# One Helix Against a Basic Groove: Changes to a Minibinder for Rrp5

A phenylalanine is the landmark of this site. It sits late in the target chain, where a loop gives way to a helix, with arginines close by, so a binder here must satisfy greasy surface and positive charge side by side. The target is the rRNA biogenesis protein rrp5 from Ruminococcus, possibly just one domain of it. The binder is a minibinder of 93 residues.

Target sequence: MSQIKLLLDIISDVRSLGDSLQAYADALTTSDKIGDLNDYEEIYTPPEMQPEPVQAEPPITRADVRAKLAELTRLGFSDAVKELLQKHGAERFSAVADTELPALMKEAETIGT

Starting design: NASFLLSGKPLTRRQRREAERMFIRDAAGFQQSFDERLDLEIEWFSLEGKKRRAGSEEVDRQIRETERKIIAKSAIIFAQAATLLIILAALMN

Structure prediction before any mutation:
């Protein structure tokens, strides 16, 4: 087995850490009013009004699409993945707009079926 | 200058705001690095397939170049993770 594949696997396993760090960064942005002393109003946002802290089916994220395309690539569909990205106007996944991600994921799920 | 992150002292209000801005920026850069790693992974697998079909010295050269990029990006990802964890530790102090 190539050492490159093993390195790619290690980096893929770090993905969830990246997602958790981004979630914390998002919380920092939402909480930029901590020093403003309206904390009971900000924290008081009723639980029924706040997004569920644990969602059974969260929205499609860029990380989810990344993981799907990586899976397909490792299964031997790298050329199909490249064609899919080009269909969405991007030569690289890093250039795909967030608005394209739901459609990209739906189409990616058809690859190899 | 981010030496205050390693001082061991509680952050001042200004230092905390700066650390939070650094974390937000660096977390976004971390996500971008995973997008770029995926691009390199797709290219590497495409080149391996091309090698199996019709290997050539040019394909072998492109594979080696892509592998070097993967190694470099991985090192960057590990450095970014360490930086983010240091900032997080300072914010929790």
């Amino acid at each position: 087995m190539s050492q490159i594949k093993l390195l790619l696997d290690i980096i893929s396993d770090v993905r969830s850490l990246g997602d958790s760090l981004q979630a914390y960064a998002d919380a920092l942005t939402t909480s930029d009013k901590i020093g403003d002393l309206n904390d009971y109003e900000e924290i008081y946002t009723p639980p029924e009004m706040q997004p569920e802290p644990v969602q059974a089916e969260p929205p499609i994220t860029r990380a989810d699409v990344r993981a799907k395309l990586a899976e397909l690539t490792r299964l031997g569909f790298s050329d199909a993945v490249k064609e899919l990205l080009q269909k969405h106007g991007a030569e690289r996944f890093s250039a795909v707009a967030d608005t394209e991600l739901p459609a990209l994921m739906k189409e990616a799920e058809t690859i190899g079926t | 200058n981010a030496s205050f992150l390693l001082s061991g002292k509680p952050l001042t209000r200004r230092q905390r705001r700066e650390a939070e801005r650094m974390f937000i920026r660096d977390a976004a850069g971390f996500q971008q690095s995973f997008d770029e790693r995926l691009d390199l992974e797709i290219e590497w697998f495409s080149l391996e397939g091309k090698k199996r079909r019709a290997g050539s010295e040019e394909v072998d050269r492109q594979i080696r170049e892509t592998e070097r990029k993967i190694i470099a990006k991985s090192a960057i990802i590990f450095a970014q993770a360490a930086t983010l964890l240091i900032i997080l530790a300072a914010l929790m102090n």

The phenylalanine is the target's Phe93, and its basic neighbors include Arg62, Arg66 and Arg92. Most of the binder's contacts come from its second helix. Asp35, Leu38 and Asp39 face the Phe93 corner, while Ile42, Glu43 and Phe45 reach the target's Thr73 to Lys82 stretch. The binder's third helix adds mostly greasy contacts around the target's Ile4, Ile11 and Tyr24.

Every effect reported here rests on a structure prediction model's score for the interface, so structures and outcomes alike are computed, not measured. Whether any of these designs really binds is unknown.

Each mutant below is compared with the working design, which at first is the starting design. Try to answer each question before reading on.

## Glu43 to Phe

Is Glu43 to Phe deleterious to binding of the target?

Result: Yes, it is predicted to be deleterious, and the working design stays as it is. In the second helix, the binder's Glu43 forms a salt bridge with the target's Lys82. The model finds no settled position for Phe43. A likely reason is that phenylalanine has no charge with which to answer the lysine.

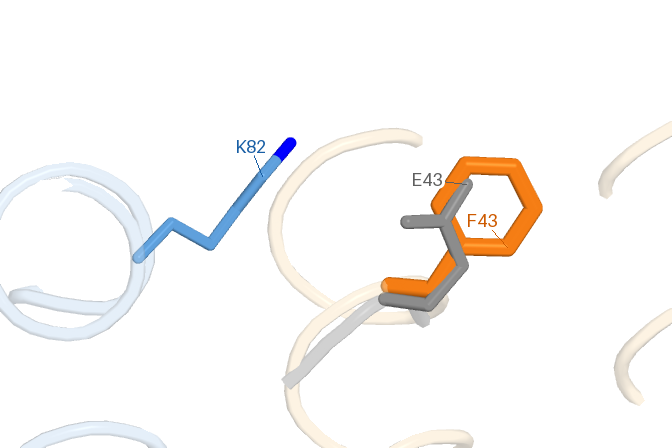
Glu43 to Phe in close-up, with the old side chain in gray, the new one in orange and the target's Lys82 in blue. Only one of the repeated predictions is pictured each time, with dashes for its possible hydrogen bonds; only those that persist from model to model count as bonds in the text.

## Asp35 to Trp

Does the Asp35 to Trp mutant represent an improvement in binding to the target?

Result: No, a regression is predicted, and the change is dropped. The binder's Asp35 bridges to both Arg62 and Arg66 of the target and also lies against Phe93 and Ser94. Trp35 is large and uncharged, and its placement is uncertain in the model. Losing the negative charge between two arginines probably costs more than an extra aromatic ring can repay.

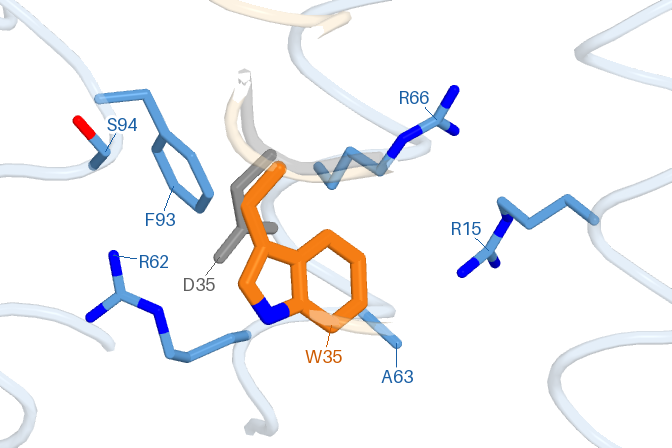
Asp35 to Trp, with the target's Arg15, Arg62, Ala63, Arg66, Phe93 and Ser94.

## Phe30 to Leu

In short, what is the expected effect of Phe30 to Leu on binding?

Result: It is expected to enhance binding, and Leu30 joins the working design. Phe30, in the second helix, rests against the target's Gly18 and Leu21. The smaller Leu30 touches both only lightly, and the binder's Met92 loses its contact with Tyr24. On contacts alone this looks like a loss, so they do not explain the gain.

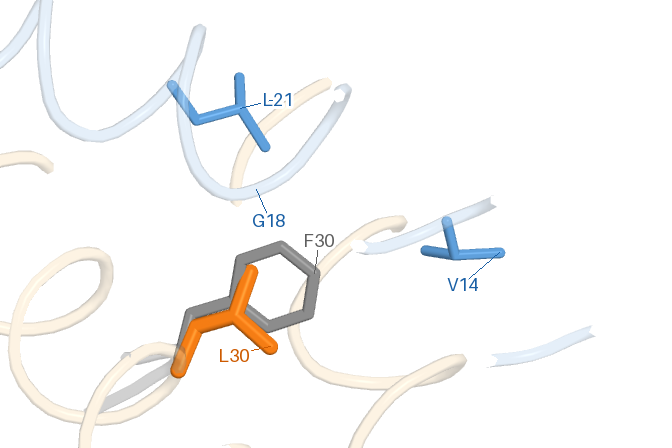
Phe30 to Leu, with the target's Val14, Gly18 and Leu21.

## Leu30 to Phe with Leu84 to Ile

Would one expect this double mutant to bind the target less well than the working design?

Result: Yes, weaker binding is predicted, and neither change is kept. Phe30 regains its firm contact with the target's Gly18 and Leu21, and Ile84, in the third helix, still meets Leu21 as Leu84 did. The first change simply undoes the previous one, so a setback fits what came before. Whether Ile84 adds to it cannot be told from this pair.

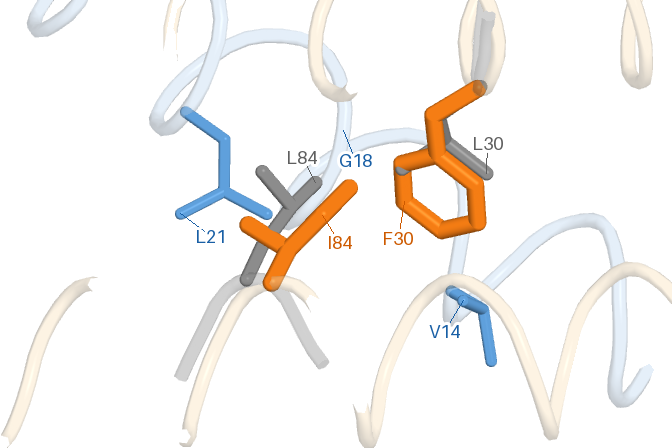
Leu30 to Phe and Leu84 to Ile, with the target's Val14, Gly18 and Leu21.

## Asp35 to Asn with Glu41 to Tyr

Verdict on Asp35 to Asn together with Glu41 to Tyr?

Result: Detrimental by prediction, and by a large margin; the working design is unchanged. Asn35 keeps its place beside the target's Arg62, Phe93 and Ser94 and hydrogen-bonds to Arg66, but both salt bridges are gone. Tyr41 still touches Leu8 but gives up Glu41's salt bridge with Arg74. The pair removes two negative charges from a basic surface, which is a plausible cause, though the share of each change is unknown.

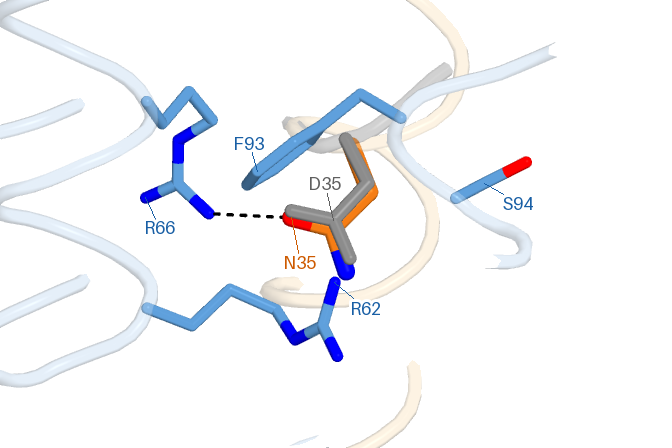
Asp35 to Asn, with the target's Arg62, Arg66, Phe93 and Ser94.

## Thr66 to Val

Compared with the working design, does the Thr66 to Val mutant show improved binding to the target?

Result: No, binding is predicted to be on a par, and Thr66 stays. This third-helix position has no steady contact with the target, either as threonine or as valine. A change that meets nothing on the target would be expected to matter little.

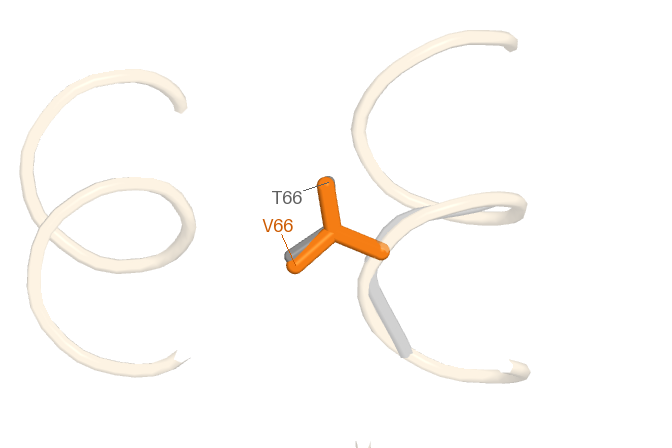
Thr66 to Val, where no target residue is close enough to be drawn.

## Ala28 to Arg

Is Ala28 to Arg deleterious to binding of the target?

Result: No, it is predicted to be neutral, and Ala28 is retained. Position 28, in the second helix, only grazes the target's Gln22. The much longer arginine does no more than that, so it probably gains no real foothold.

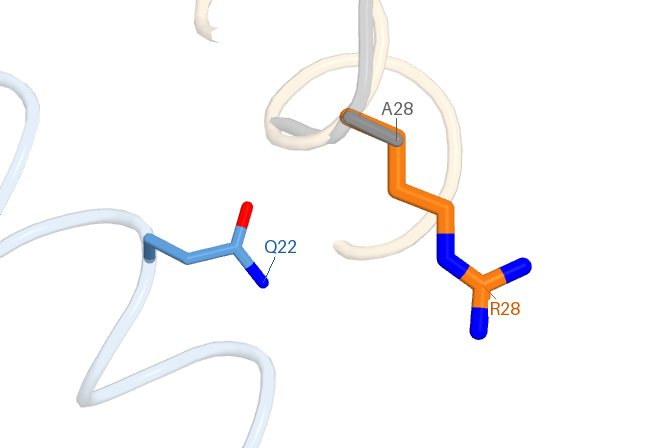
Ala28 to Arg, with the target's Gln22.

## Ile42 to Arg

Does the Ile42 to Arg mutant represent an improvement in binding to the target?

Result: No, a large regression is predicted, and Ile42 remains. The binder's Ile42 nestles against the target's Thr73, Val81 and Lys82. Arg42 has no dependable position in the model. The likely trouble is a positive charge replacing a greasy side chain right beside a lysine.

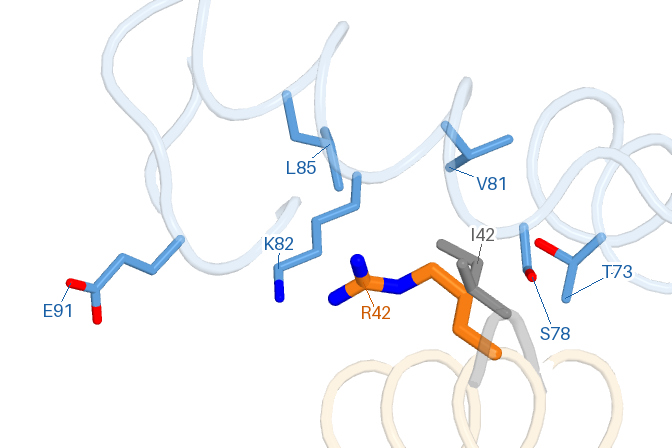
Ile42 to Arg, with the target's Thr73, Ser78, Val81, Lys82, Leu85 and Glu91.

## Asp39 to Val with Glu67 to Val

What is the expected effect of Asp39 to Val plus Glu67 to Val on binding?

Result: The pair is expected to diminish binding greatly, and it is not carried forward. Asp39's side chain hydrogen-bonds to the backbone of the target's Phe93 and Ser94 and to the Ser94 side chain, while also contacting Arg92. In the third helix, Glu67 lies against Ile4. Neither valine is placed with confidence. Valine's side chain cannot hydrogen-bond, which may hurt at position 39, but this trial does not separate the two changes.

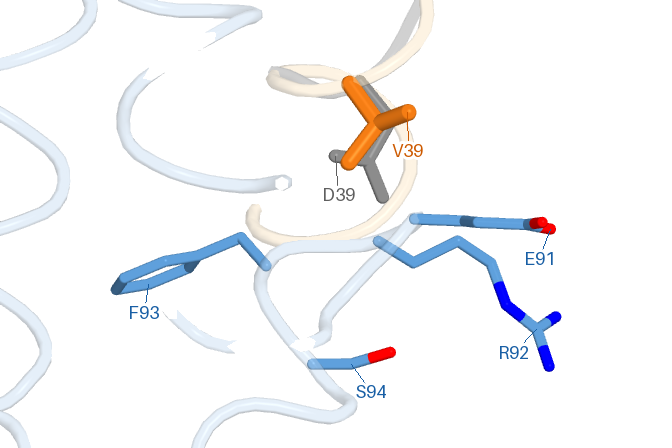
Asp39 to Val, with the target's Glu91, Arg92, Phe93 and Ser94.

## Glu20 to Lys with Gly49 to Leu

Would one expect this double mutant to bind the target less well than the working design?

Result: No, better binding is predicted, and both changes enter the working design. Glu20, in the second helix, rests on the target's Leu28 but sits close to Asp32, another negative charge. Lys20 keeps the leucine contact and removes that clash of charge. Farther along the helix, Gly49 has no steady contact, while Leu49 lightly meets Gly76, Ser78 and Asp79. Either change, or both, could be behind the gain.

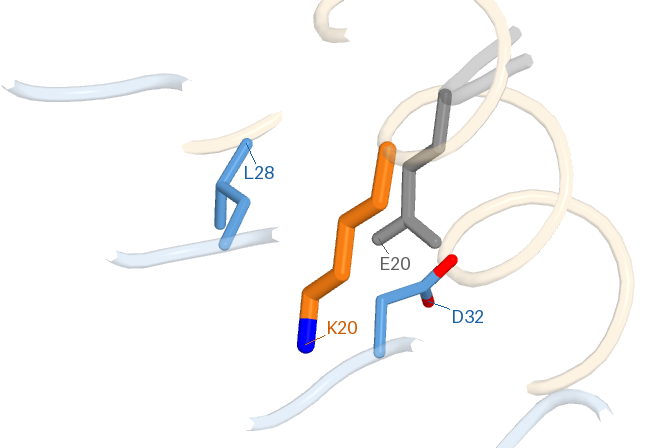
Glu20 to Lys, with the target's Leu28 and Asp32.

## Phe34 to Ile with Phe45 to Tyr

Verdict on Phe34 to Ile together with Phe45 to Tyr?

Result: Detrimental by prediction, so both phenylalanines stay. Phe34 reaches the target's Ile11, Val14, Arg15 and Arg66; the smaller Ile34 holds only the two arginines. Tyr45 keeps Phe45's contacts with Lys5, Thr73 and Arg74 and adds Leu8. Elsewhere, the binder's Leu38 loses Leu69 and its Glu41 loses the salt bridge with Arg74. The lost greasy contact at position 34 is a reasonable suspect, but the pair leaves the matter open.

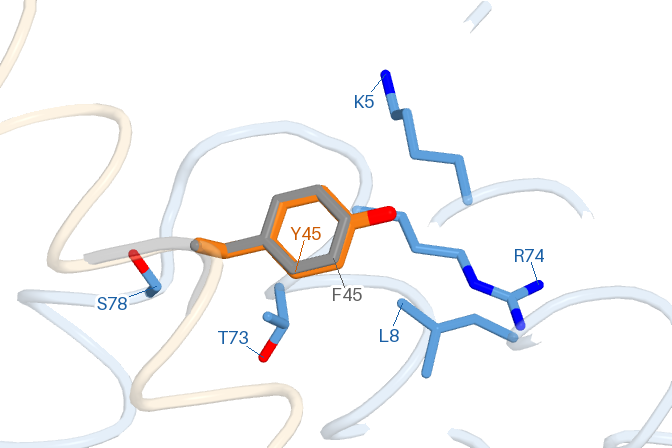
Phe45 to Tyr, with the target's Lys5, Leu8, Thr73, Arg74 and Ser78.

## Arg21 to Tyr with Leu91 to Arg

Compared with the working design, does this double mutant show improved binding to the target?

Result: No, binding is predicted to be on a par, and neither change is adopted. Position 21 has no steady target contact before or after. Leu91, late in the third helix, brushes Tyr24, and Arg91 brushes Leu28 instead. The binder's Lys20 also gains a salt bridge with Asp32, yet the overall prediction does not move. Both changes sit where the binder has little grip to lose.

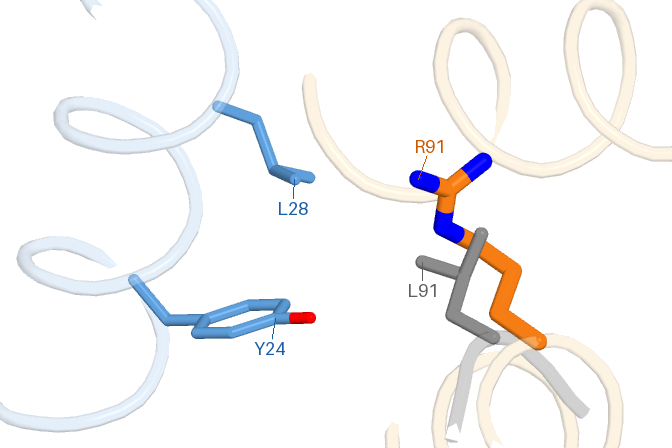
Leu91 to Arg, with the target's Tyr24 and Leu28.

## Ile70 to Leu

Is Ile70 to Leu deleterious to binding of the target?

Result: No, it is predicted to be neutral, and Ile70 stays. In the third helix, Ile70 leans on the target's Ile4, whereas Leu70 touches Ile4, Leu7 and Leu8 more loosely. The two side chains are alike in size and greasiness, which probably explains the even result, although the model also shows Glu43 losing its salt bridge with Lys82.

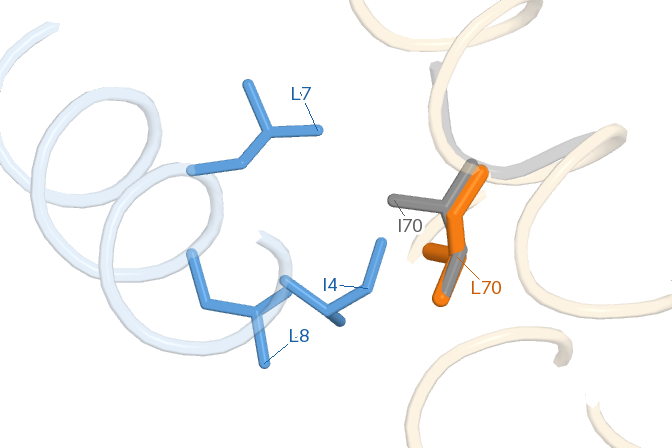
Ile70 to Leu, with the target's Ile4, Leu7 and Leu8.

## Asp39 to Ser

Does the Asp39 to Ser mutant represent an improvement in binding to the target?

Result: No, a large regression is predicted, and Asp39 is kept. Ser39 still touches the target's Arg92 and hydrogen-bonds to the backbone of Phe93, but the hydrogen bonds to Ser94 and the packing against Phe93 disappear. Serine is smaller and uncharged, so it likely replaces only part of what aspartate does. With this single change, position 39 is shown to matter by itself in the model.

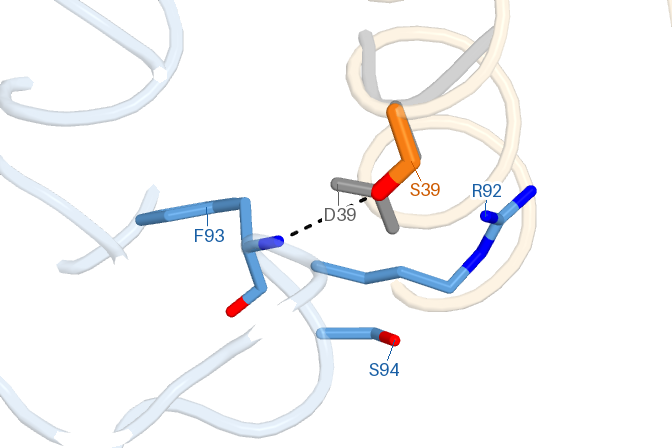
Asp39 to Ser, with the target's Arg92, Phe93 and Ser94.

## Glu41 to Asp with Glu67 to Val

What is the expected effect of Glu41 to Asp plus Glu67 to Val on binding?

Result: The pair is expected to have no effect, and the working design stands. The shorter Asp41 loses Glu41's contact with the target's Leu8 and its salt bridge with Arg74, and only grazes Arg15 and Thr73. Val67 drops Glu67's contact with Ile4. The contacts suggest a loss that the prediction does not show. The earlier large setback with Val67 therefore points more toward its partner, Val39.

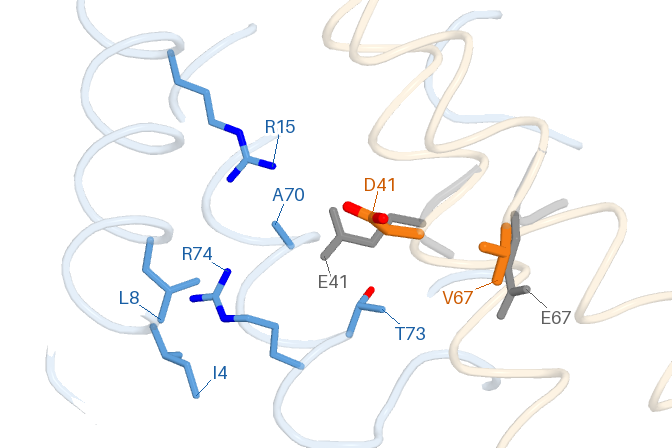
Glu41 to Asp and Glu67 to Val, with the target's Ile4, Leu8, Arg15, Ala70, Thr73 and Arg74.

## Phe78 to Val

Would one expect the Phe78 to Val mutant to bind the target less well than the working design?

Result: No, comparable binding is predicted, and Phe78 remains. This third-helix phenylalanine covers the target's Ile10 and Ile11, while Val78 only skims Ile11. The binder's Phe45 picks up a contact with Leu8, which may offset some of the loss.

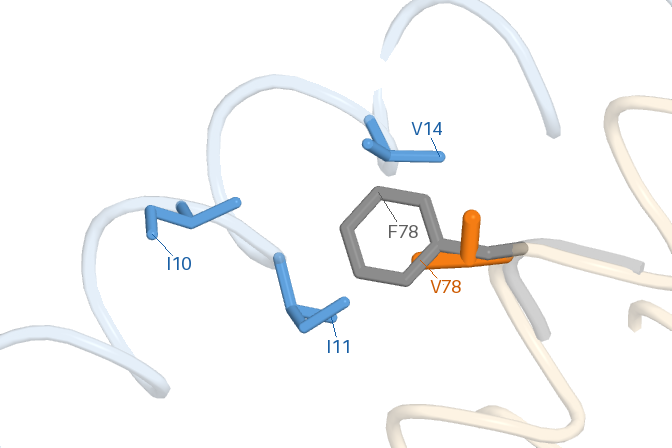
Phe78 to Val, with the target's Ile10, Ile11 and Val14.

## Asp35 to Thr with Ile71 to Leu

Verdict on Asp35 to Thr together with Ile71 to Leu?

Result: Detrimental by prediction, and strongly so; the working design keeps Asp35 and Ile71. Thr35 still lies against the target's Phe93 and Ser94 but loses the salt bridges with Arg62 and Arg66. Leu71 keeps Ile71's contact with Ile4 and adds Leu7. The missing charge at position 35 is the likelier cause, though the pair does not prove it.

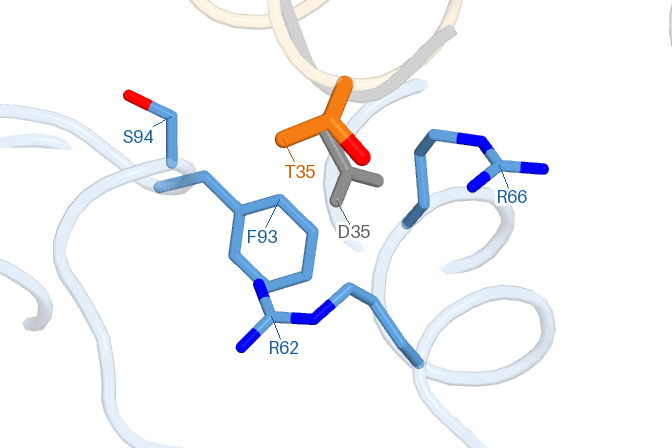
Asp35 to Thr, with the target's Arg62, Arg66, Phe93 and Ser94.

## Leu38 to Val

Compared with the working design, does the Leu38 to Val mutant show improved binding to the target?

Result: No, binding is predicted to decline greatly, and Leu38 stays. The binder's Leu38 fills a spot among the target's Arg66, Leu69, Ala70 and Phe93. Val38 keeps every one of these contacts except Leu69. Both side chains are greasy, so the smaller size of valine is the probable problem.

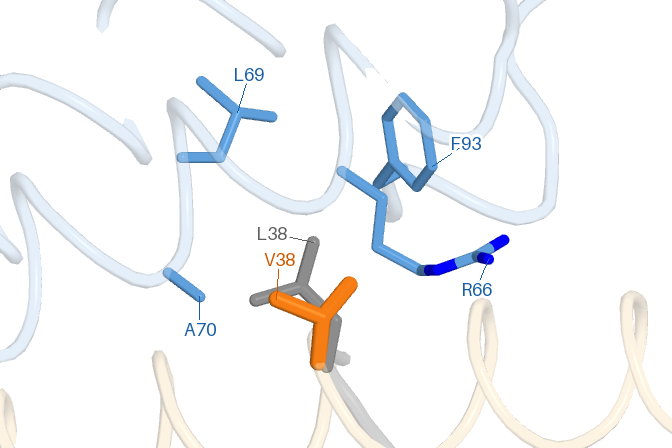
Leu38 to Val, with the target's Arg66, Leu69, Ala70 and Phe93.

## Arg37 to Glu

Is Arg37 to Glu deleterious to binding of the target?

Result: No, it is predicted to be strongly advantageous, and Glu37 enters the working design. Arg37, in the second helix, touches the target's Leu8 and Ile11 but sits close to Arg74, a like charge. Glu37 keeps only Ile11. Around it, the binder's Glu41 switches its salt bridge from Arg74 to Arg15, and Gln31 gains a hydrogen bond to Asp19. Replacing a positive charge with a negative one beside a basic surface is the likely benefit.

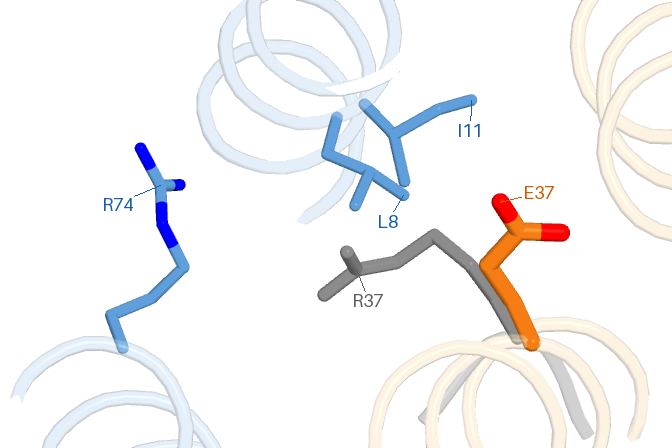
Arg37 to Glu, with the target's Leu8, Ile11 and Arg74.

## The design that results

The best design overall carries Lys20, Leu30, Glu37 and Leu49, and it is predicted to bind far better than the starting design.

Final design: NASFLLSGKPLTRRQRREAKRMFIRDAAGLQQSFDEELDLEIEWFSLELKKRRAGSEEVDRQIRETERKIIAKSAIIFAQAATLLIILAALMN

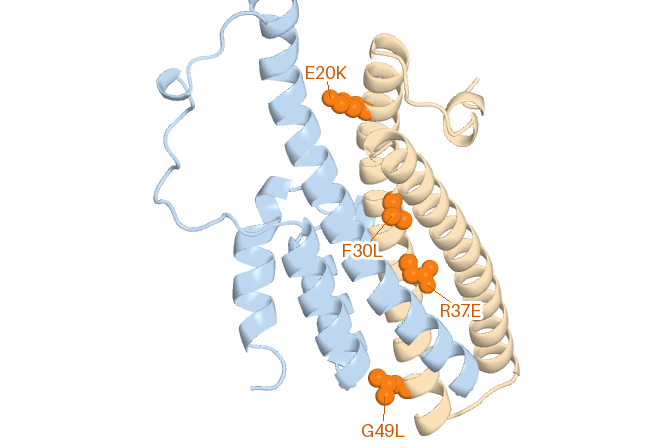
The whole final complex, with the target in pale blue, the binder in pale orange and the side chains that differ from the start as orange spheres.

## What this target wants from a binder

The predictions favor a second helix that combines acid and grease. Position 35 wants aspartate, facing the target's Arg62 and Arg66: Trp alone, and Asn or Thr in pairs, all fare worse. Position 39 also wants aspartate, for its hydrogen bonds around Phe93 and Ser94; serine alone is a large step back. Glutamate suits position 43, opposite Lys82, and position 37, near Arg74.

Between the acids, size and greasiness count. Leucine is favored over valine at position 38, and isoleucine over arginine at 42. Leucine is preferred to phenylalanine at 30, for reasons the contacts do not show. Phenylalanine at 34 and 45 is the safer choice, but those positions were changed only together.

The third helix looks more forgiving: Leu at 70 and Val at 78 are each predicted to be neutral. In the second helix, lysine at 20 suits the neighborhood of the target's Asp32, though its benefit is not separated from that of Leu49.

What to avoid is positive charge beside the target's Arg74 or Lys82, loss of the acids at 35 and 39, and trimming of Leu38. Contact counting alone is also a poor guide, since some changes that loosen contacts are predicted to be neutral or even helpful.